# Mutational analysis of a minibinder against a VapC family toxin

The starting design is a 67-residue, three-helix minibinder that lays its second helix across a largely helical surface of its target, a type II toxin-antitoxin system VapC family toxin from an unclassified Bradyrhizobium. All structures and binding outcomes described here are computed, and none has been measured.

Target sequence: MSHYLDTSVVVALLLQDAHSSRTDTWLIREKPTILASDFCAVEFAAVVSRRVRMNRLTAETANLAFRRFDEWLSRNVQIVRCAPEHMAAAGQIVRDFTSKLSAPDAIHLAITRHSGATLATFDDRLAEAARWHAVPVMIPD

Starting binder sequence: VTEEIYRIADEFGEPVDWNPVRIILRKYEAEVAAAADDDGDEGRARAERRARRRLRRYLRYVERQRQ

Folding the sequences together gives this model.
Amino acid sequence: MSHYLDTSVVVALLLQDAHSSRTDTWLIREKPTILASDFCAVEFAAVVSRRVRMNRLTAETANLAFRRFDEWLSRNVQIVRCAPEHMAAAGQIVRDFTSKLSAPDAIHLAITRHSGATLATFDDRLAEAARWHAVPVMIPD
Amino acid sequence: VTEEIYRIADEFGEPVDWNPVRIILRKYEAEVAAAADDDGDEGRARAERRARRRLRRYLRYVERQRQ
Repeated sequence: MSHYLDTSVVVALLLQDAHSSRTDTWLIREKPTILASDFCAVEFAAVVSRRVRMNRLTAETANLAFRRFDEWLSRNVQIVRCAPEHMAAAGQIVRDFTSKLSAPDAIHLAITRHSGATLATFDDRLAEAARWHAVPVMIPD
Repeated sequence: VTEEIYRIADEFGEPVDWNPVRIILRKYEAEVAAAADDDGDEGRARAERRARRRLRRYLRYVERQRQ
């Protein structure tokens, strides 16, 4: 079964995070087919860069995290390219006033729906919006 | 250390579950970060020894599963 990981899950599997243990248990136990987008790569880089600017990581440690991201992507992930139809669908999602999604979250939801995968996220708002839009969603246990 | 651990796992040759390798490396970096103010080079050396030990233990497990 294919799972599309949003950035919250990717952070948990690659950086020390409160959700790391649950993510590891899930991945080792279930060994799901992993999808992640090139959009997620940009978001992960932004997360790491912000931690450096806030003195939560050194530049050296950040560069190691980028290397680990690249290795993980090459070894464990089917990459989904963000495409114009994903952007258009995300635009329609955010125009639904009940969704209450940021643009990045709507892009994740649109890619997930187009891919036919299950969304994996730790973000409660994104999970609720996925249910509202009838997109399968789970929180890694 | 990170590149060395990936190289060793690659050279092992059989399908390796990369989740334990990923976890070993994440722990290594967290242990280095935790040691930075207290032990410096000794803390880094301990983290390196732990990471290599964890990798060796995992690879022995993989080898036993192959018989």

On the binder's second helix, Arg22 and Arg26 both form salt bridges with target Asp24 and hydrogen bonds to the target backbone around Leu13. They are flanked by binder Trp18, Asn19, Ile23, Leu25 and Glu29, which also meet the target. From the first helix, Glu3 and Asp10 pair with target Arg67 and Arg75 respectively, while Tyr6 rests against target Glu71 and Arg75. In the connecting loop, binder Asp17 pairs with target Lys31.

Each trial mutates the best design so far, called the current lead, and is compared with it.

## Trial 1: I23Q

Upon I23Q, the complex is predicted to form far less readily. In the starting design, Ile23 of the second helix lies against target Asp24, whereas the glutamine variant cannot be placed reliably on the target. A branched, nonpolar side chain may fit this spot better than a flexible amide that needs hydrogen-bonding partners. The starting design remains the current lead.

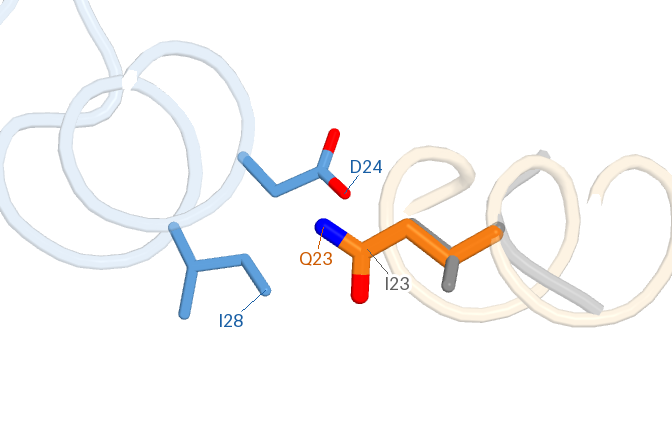
I23Q is laid onto the earlier design's pose near target Asp24 and Ile28, with the old side chain gray, the new one orange and target residues blue. Throughout, dashed lines are the polar contacts of just the one model drawn; the text follows the consensus of the predictions, so the two can differ.

## Trial 2: E29S+A33E

For E29S+A33E, the computed verdict is a gain. Binder Ser29 keeps the glutamate's contact with target Leu64 and replaces its salt bridge to Arg68 with a hydrogen bond. One turn along the second helix, where Ala33 makes no lasting contact, Glu33 reaches target Leu57, Thr58 and Thr61, hydrogen bonding to both threonines and to the Thr58 backbone. Binder Ala30 also meets target Gln16.

A carboxylate suits such a cluster of hydrogen-bond donors and plausibly anchors this end of the helix, although the two mutations are not tested apart. Both are carried forward.

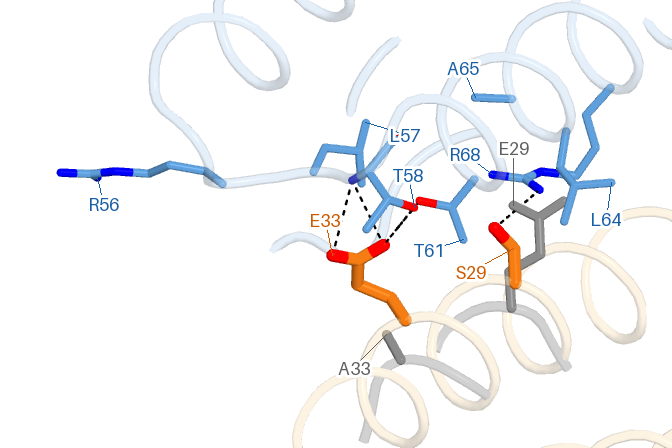
E29S+A33E is shown with target Leu57, Thr58, Thr61, Leu64 and Arg68.

## Trial 3: N19D+R22E+R44I

With N19D+R22E+R44I, the binder is predicted to rank far below the current lead, and no dependable bound arrangement emerges. In the lead, binder Asn19 touches target Ile28, Arg22 pairs with target Asp24, and Arg44 of the third helix pairs with target Glu60. The mutations remove both positive charges and bring acidic groups to the region of Asp24. Repulsion is a reasonable explanation, but no single mutation can be blamed, and none is kept.

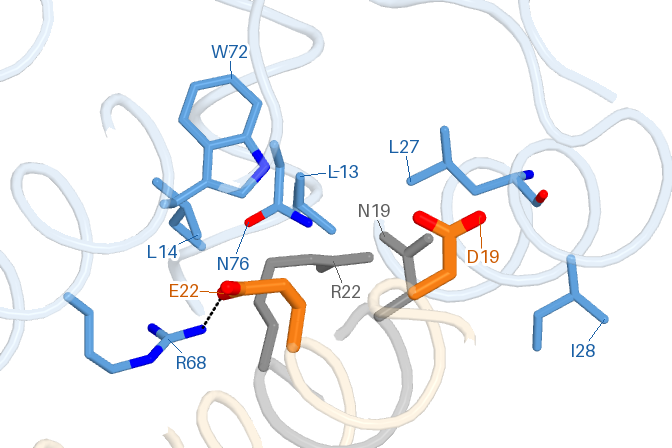
R22E and N19D are shown among target Leu13, Leu14, Leu27, Ile28 and Trp72.

## Trial 4: R22G

Upon R22G, the modelled complex forms less readily. Binder Arg22 contacts target Leu13 and Leu14, bonds to the Leu13 backbone and pairs with Asp24, while glycine only grazes target Arg68. Binder Ile23 gains contact with target Ile28, but binder Arg26 loses its hydrogen bond to the backbone of target Ala12. The cost may reflect lost contacts, glycine's tendency to loosen a helix, or both. The current lead is unchanged.

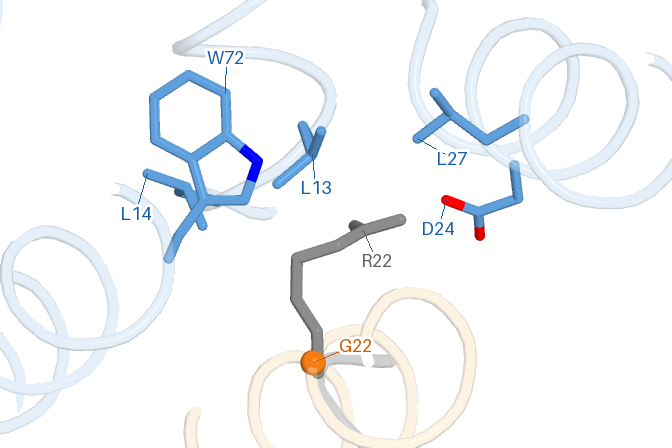
R22G is shown with target Leu13, Leu14, Asp24, Leu27 and Trp72.

## Trial 5: L25F

The predicted verdict on L25F is a large loss. Leucine and phenylalanine at this second-helix position both lie against target Arg68, so the contacts do not explain the difference. The larger, rigid ring may simply be harder to accommodate. Leu25 is retained.

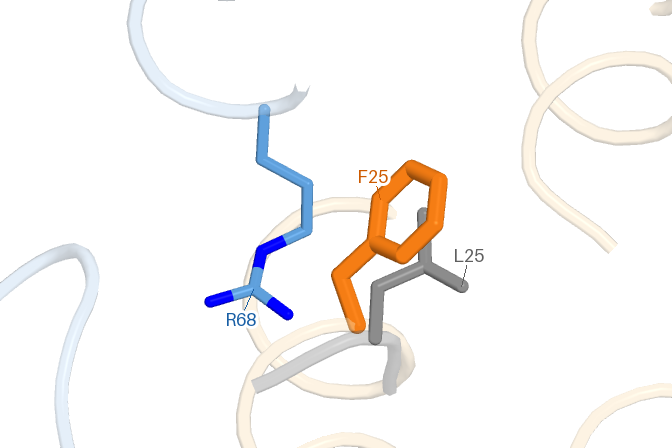
L25F is shown beside target Arg68.

## Trial 6: R22M

With R22M, the design ranks above the current lead in predicted binding. Binder residue 22 gives up its links to target Leu13 and Asp24, keeps Leu14, and now lies against Arg68, Glu71 and Trp72. Nearby, binder Asn19 gains a hydrogen bond to target Trp72. Binder Asp17 and the Trp18 backbone both bond to target Asn76, while the salt bridge to target Lys31 disappears.

One inference is that an uncharged, helix-favoring residue suits this partly nonpolar site better than a positive charge close to target Arg68. R22M is carried forward.

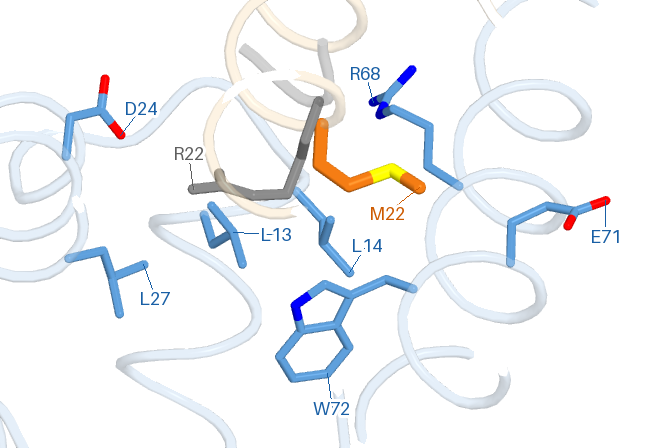
R22M is shown with target Leu13, Leu14, Asp24, Arg68, Glu71 and Trp72.

## Trial 7: W18L

Upon W18L, the complex is expected to form much less readily. At the start of the second helix, leucine preserves tryptophan's contacts with target Arg75 and Asn76, including the hydrogen bond made through the binder backbone. The contacts therefore leave the loss unexplained, though a broad indole ring may cover an arginine in a way that leucine cannot. Trp18 stays.

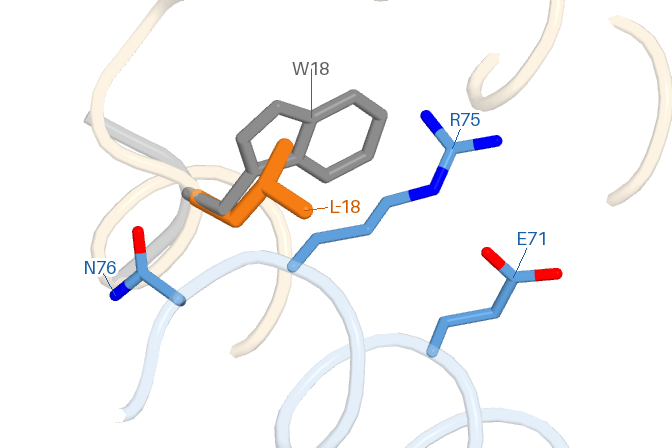
W18L is shown with target Glu71, Arg75 and Asn76.

## Trial 8: P20V+V32L+D37R

P20V+V32L+D37R registers as a predicted gain. All three mutations lie in the second helix and have little direct contact with the target. Val20, like the proline before it, only brushes target Ile28. Leu32 newly skims target Glu60, Thr61 and Leu64, and position 37 has no lasting partner before or after. Elsewhere, binder Thr2 meets target Leu64, while binder Asp17 and Trp18 lose their hydrogen bonds to target Asn76.

These contacts offer no clear explanation, and the benefit may arise from the shape or stability of the helix. All three mutations are carried forward together.

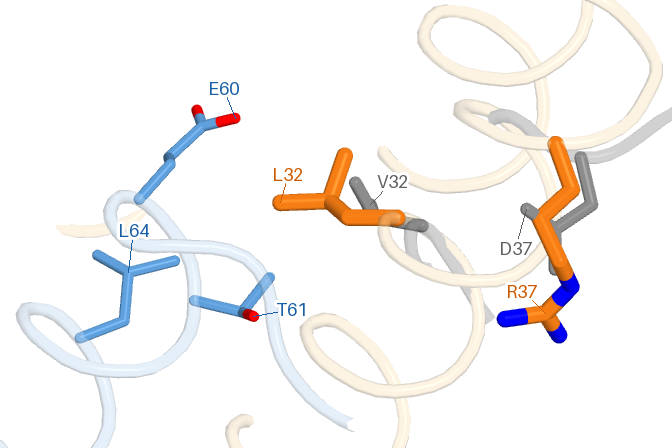
V32L and D37R are shown with target Glu60, Thr61 and Leu64.

## Trial 9: M22A

With M22A, the binder is expected to rank alongside the current lead. Alanine loses methionine's contact with target Glu71 and only lightly meets Leu14, Arg68 and Trp72. Binder Arg26 takes up contact with target Arg68 as binder Leu25 gives it up.

Methionine's close packing thus appears dispensable. What it shares with alanine is a neutral side chain that favors a helix, a combination that neither arginine nor glycine offers. The lead keeps Met22.

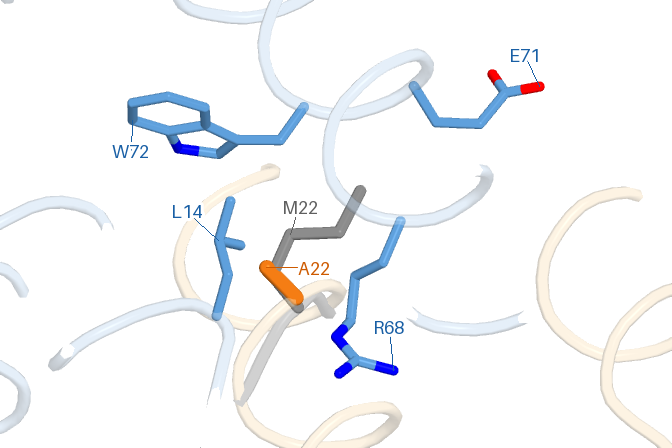
M22A is shown with target Leu14, Arg68, Glu71 and Trp72.

## Trial 10: I5V+D41E+L55Q

Upon I5V+D41E+L55Q, the computed complex forms far less readily. Position 5 in the first helix and positions 41 and 55 in the third make no persistent target contact in either design, yet the interface shifts. Binder Thr2 leaves target Leu64, and binder Glu33 loses target Leu57 and the Thr58 backbone bond. Meanwhile, binder Met22 gains target Leu13, and the backbone of binder Leu25 bonds to target Arg68.

This pattern suggests an effect transmitted through the binder's fold, although the trial cannot say from which mutation. The set is discarded.

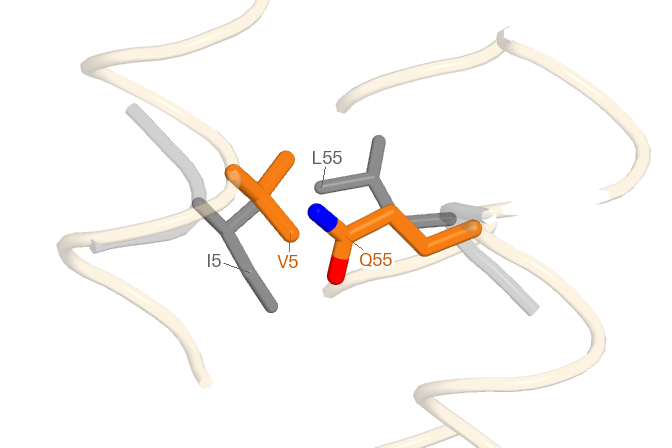
I5V and L55Q are shown, with no target residue close enough to be drawn.

## Trial 11: Y6K+R26Q+R44S

For Y6K+R26Q+R44S, the modelled result is a large loss, with no reliable placement on the target. In the current lead, binder Tyr6 lies against target Arg67 and Glu71, and binder Arg44 pairs with target Glu60. Binder Arg26 bonds to the backbone of target Ala12 and Leu13, contacts Leu14 and Leu15, and pairs with Asp24.

The shorter, neutral glutamine probably cannot reproduce that network, but with a contact residue replaced on every helix, the loss cannot be apportioned. The lead is unchanged.

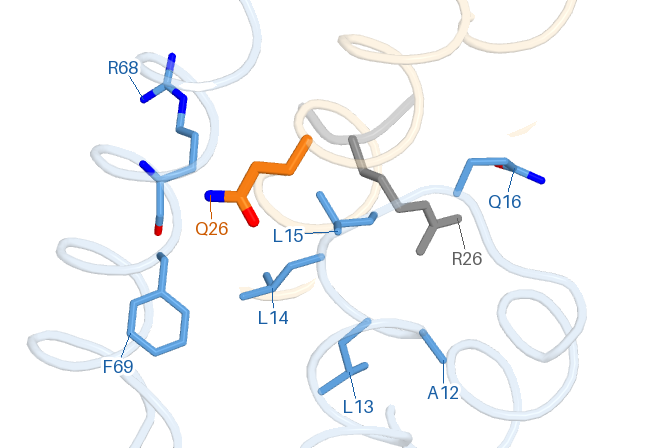
R26Q is shown with target Ala12, Leu13, Leu14, Leu15 and Gln16.

## Trial 12: F12A

With F12A, predicted binding is about level with that of the current lead. Neither side chain at this first-helix position engages the target consistently, and the tolerance of so large a truncation suggests that the ring is not needed to support the binding face. The mutation is not adopted.

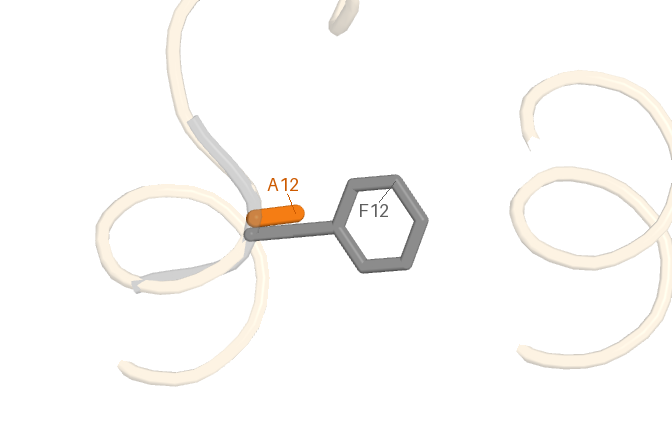
F12A is shown, with no target residue within drawing range.

## Trial 13: L55Q

Upon L55Q alone, the complex is predicted to form far less readily. Neither residue at this third-helix position has a lasting target contact, but the shifts of trial 10 recur, including binder Thr2's loss of target Leu64 and binder Glu33's loss of target Leu57 and the Thr58 backbone bond.

L55Q is therefore sufficient to produce a loss like the earlier one. Leu55 probably belongs to the binder's hydrophobic core, where a polar amide would disturb the arrangement of the helices. The leucine is retained.

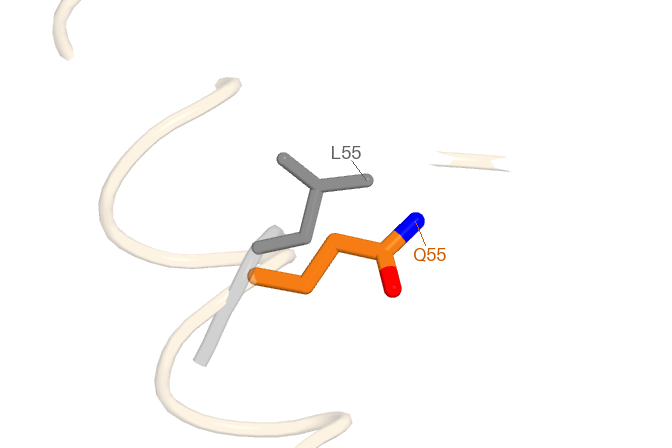
L55Q is shown, with no target residue near enough to appear.

## Trial 14: D17N+L25I+E33A

The computed verdict on D17N+L25I+E33A is a large loss. In the binder loop, Asn17 keeps the aspartate's glancing contacts with target Lys31 and Asn76 and adds another with Leu27. Binder Ile25 still meets target Arg68, but Ala33 loses the whole network with target Leu57, Thr58 and Thr61. Binder Thr2 and Arg44 also part from target Leu64 and Glu60, respectively.

Removal of Glu33 is the most visible cause, although the loop mutation or a β-branched residue in the helix at position 25 could contribute. None of the three is kept.

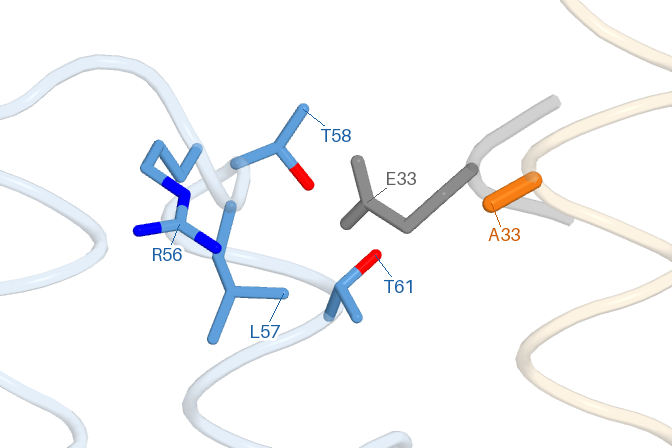
E33A is shown with target Arg56, Leu57, Thr58 and Thr61.

## Trial 15: I5V+A45R

With I5V+A45R, the binder is predicted to rank beside the current lead. These positions, in the first and third helices, form no regular contact with the target before or after mutation. The tolerance of I5V here agrees with L55Q being the damaging mutation in trial 10. The lead stays as it is.

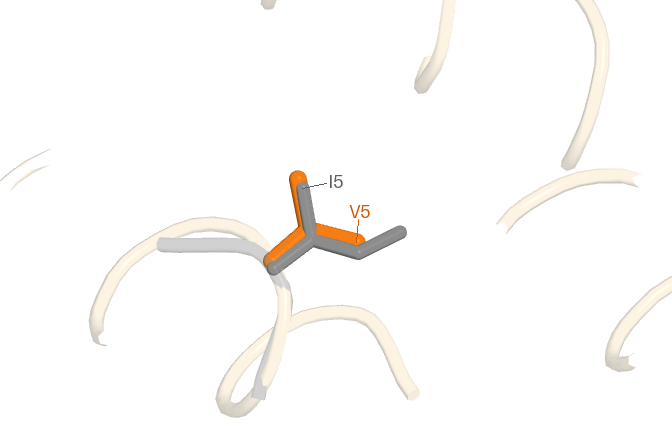
I5V is shown, with no target residue close enough to be included.

## Trial 16: D10R+D41E

Upon D10R+D41E, the modelled complex forms about as readily as before. On the first helix, the salt bridge from Asp10 to target Arg75 gives way to one from Arg10 to target Glu71, close to the like charges of target Arg67 and Arg75. Binder Tyr6 gains a hydrogen bond to the backbone of target Arg68, and binder Trp18 meets target Glu71. Binder position 41 remains uninvolved.

Gains and penalties may balance on this patch of mixed charge. Neither mutation is carried forward.

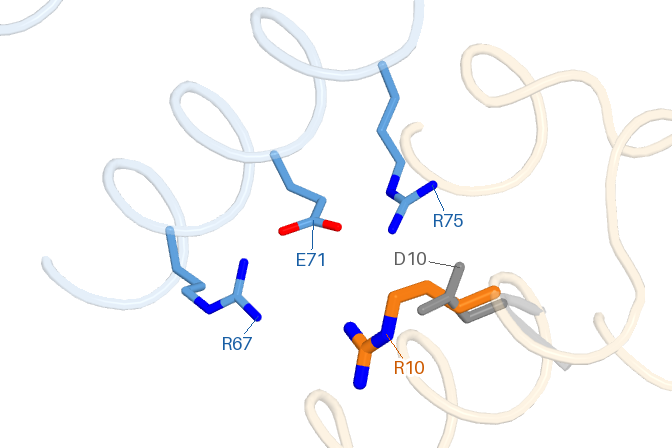
D10R is shown with target Arg67, Glu71 and Arg75.

## The final design: P20V+R22M+E29S+V32L+A33E+D37R

The best design overall is the lead established in trial 8, whose predicted binding is far better than that of the starting design and whose interface is modelled with confidence.

Final binder sequence: VTEEIYRIADEFGEPVDWNVVMIILRKYSAELEAAARDDGDEGRARAERRARRRLRRYLRYVERQRQ

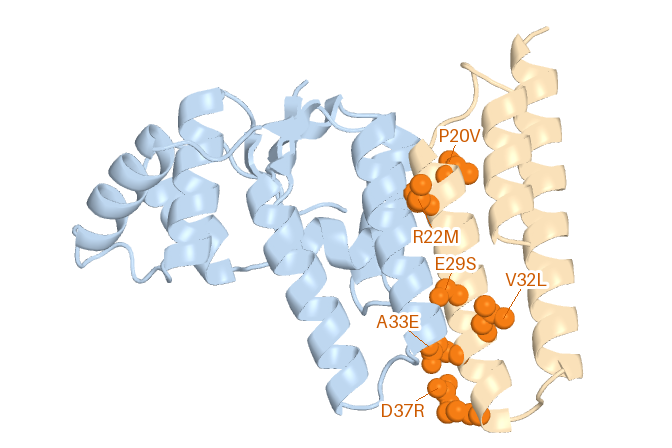
The whole final complex is shown with the target pale blue, the binder pale orange and the side chains that differ from the start as orange spheres.

## What the target asks of a binder

The predictions favor an interface carried by the second helix. Single mutations support a large aromatic residue at binder position 18 against target Arg75, a nonpolar isoleucine at 23 against target Leu13, Asp24 and Ile28, and leucine over phenylalanine at 25 beside target Arg68. Position 22 is best served by an uncharged, helix-favoring residue, with methionine and alanine performing alike.

The favored polar anchors are binder Arg26, which engages target Asp24 and the backbone of Ala12 and Leu13, and binder Glu33, introduced with Ser29, which engages target Thr58 and Thr61. Binder Tyr6 and Arg44 add contacts from the other helices. The evidence for these residues comes from combined mutations and is correspondingly less certain, as is the basis of the joint benefit from Val20, Leu32 and Arg37. Binder positions 5, 10, 12, 41 and 45 can accept the substitutions tried.

The predictions argue against glycine at binder position 22, glutamine at 23 and leucine at 18, and against combinations that strip the polar anchors or add negative charge near target Asp24. They also favor keeping binder Leu55 hydrophobic, since a residue with no target contact of its own may still hold the binding face in position.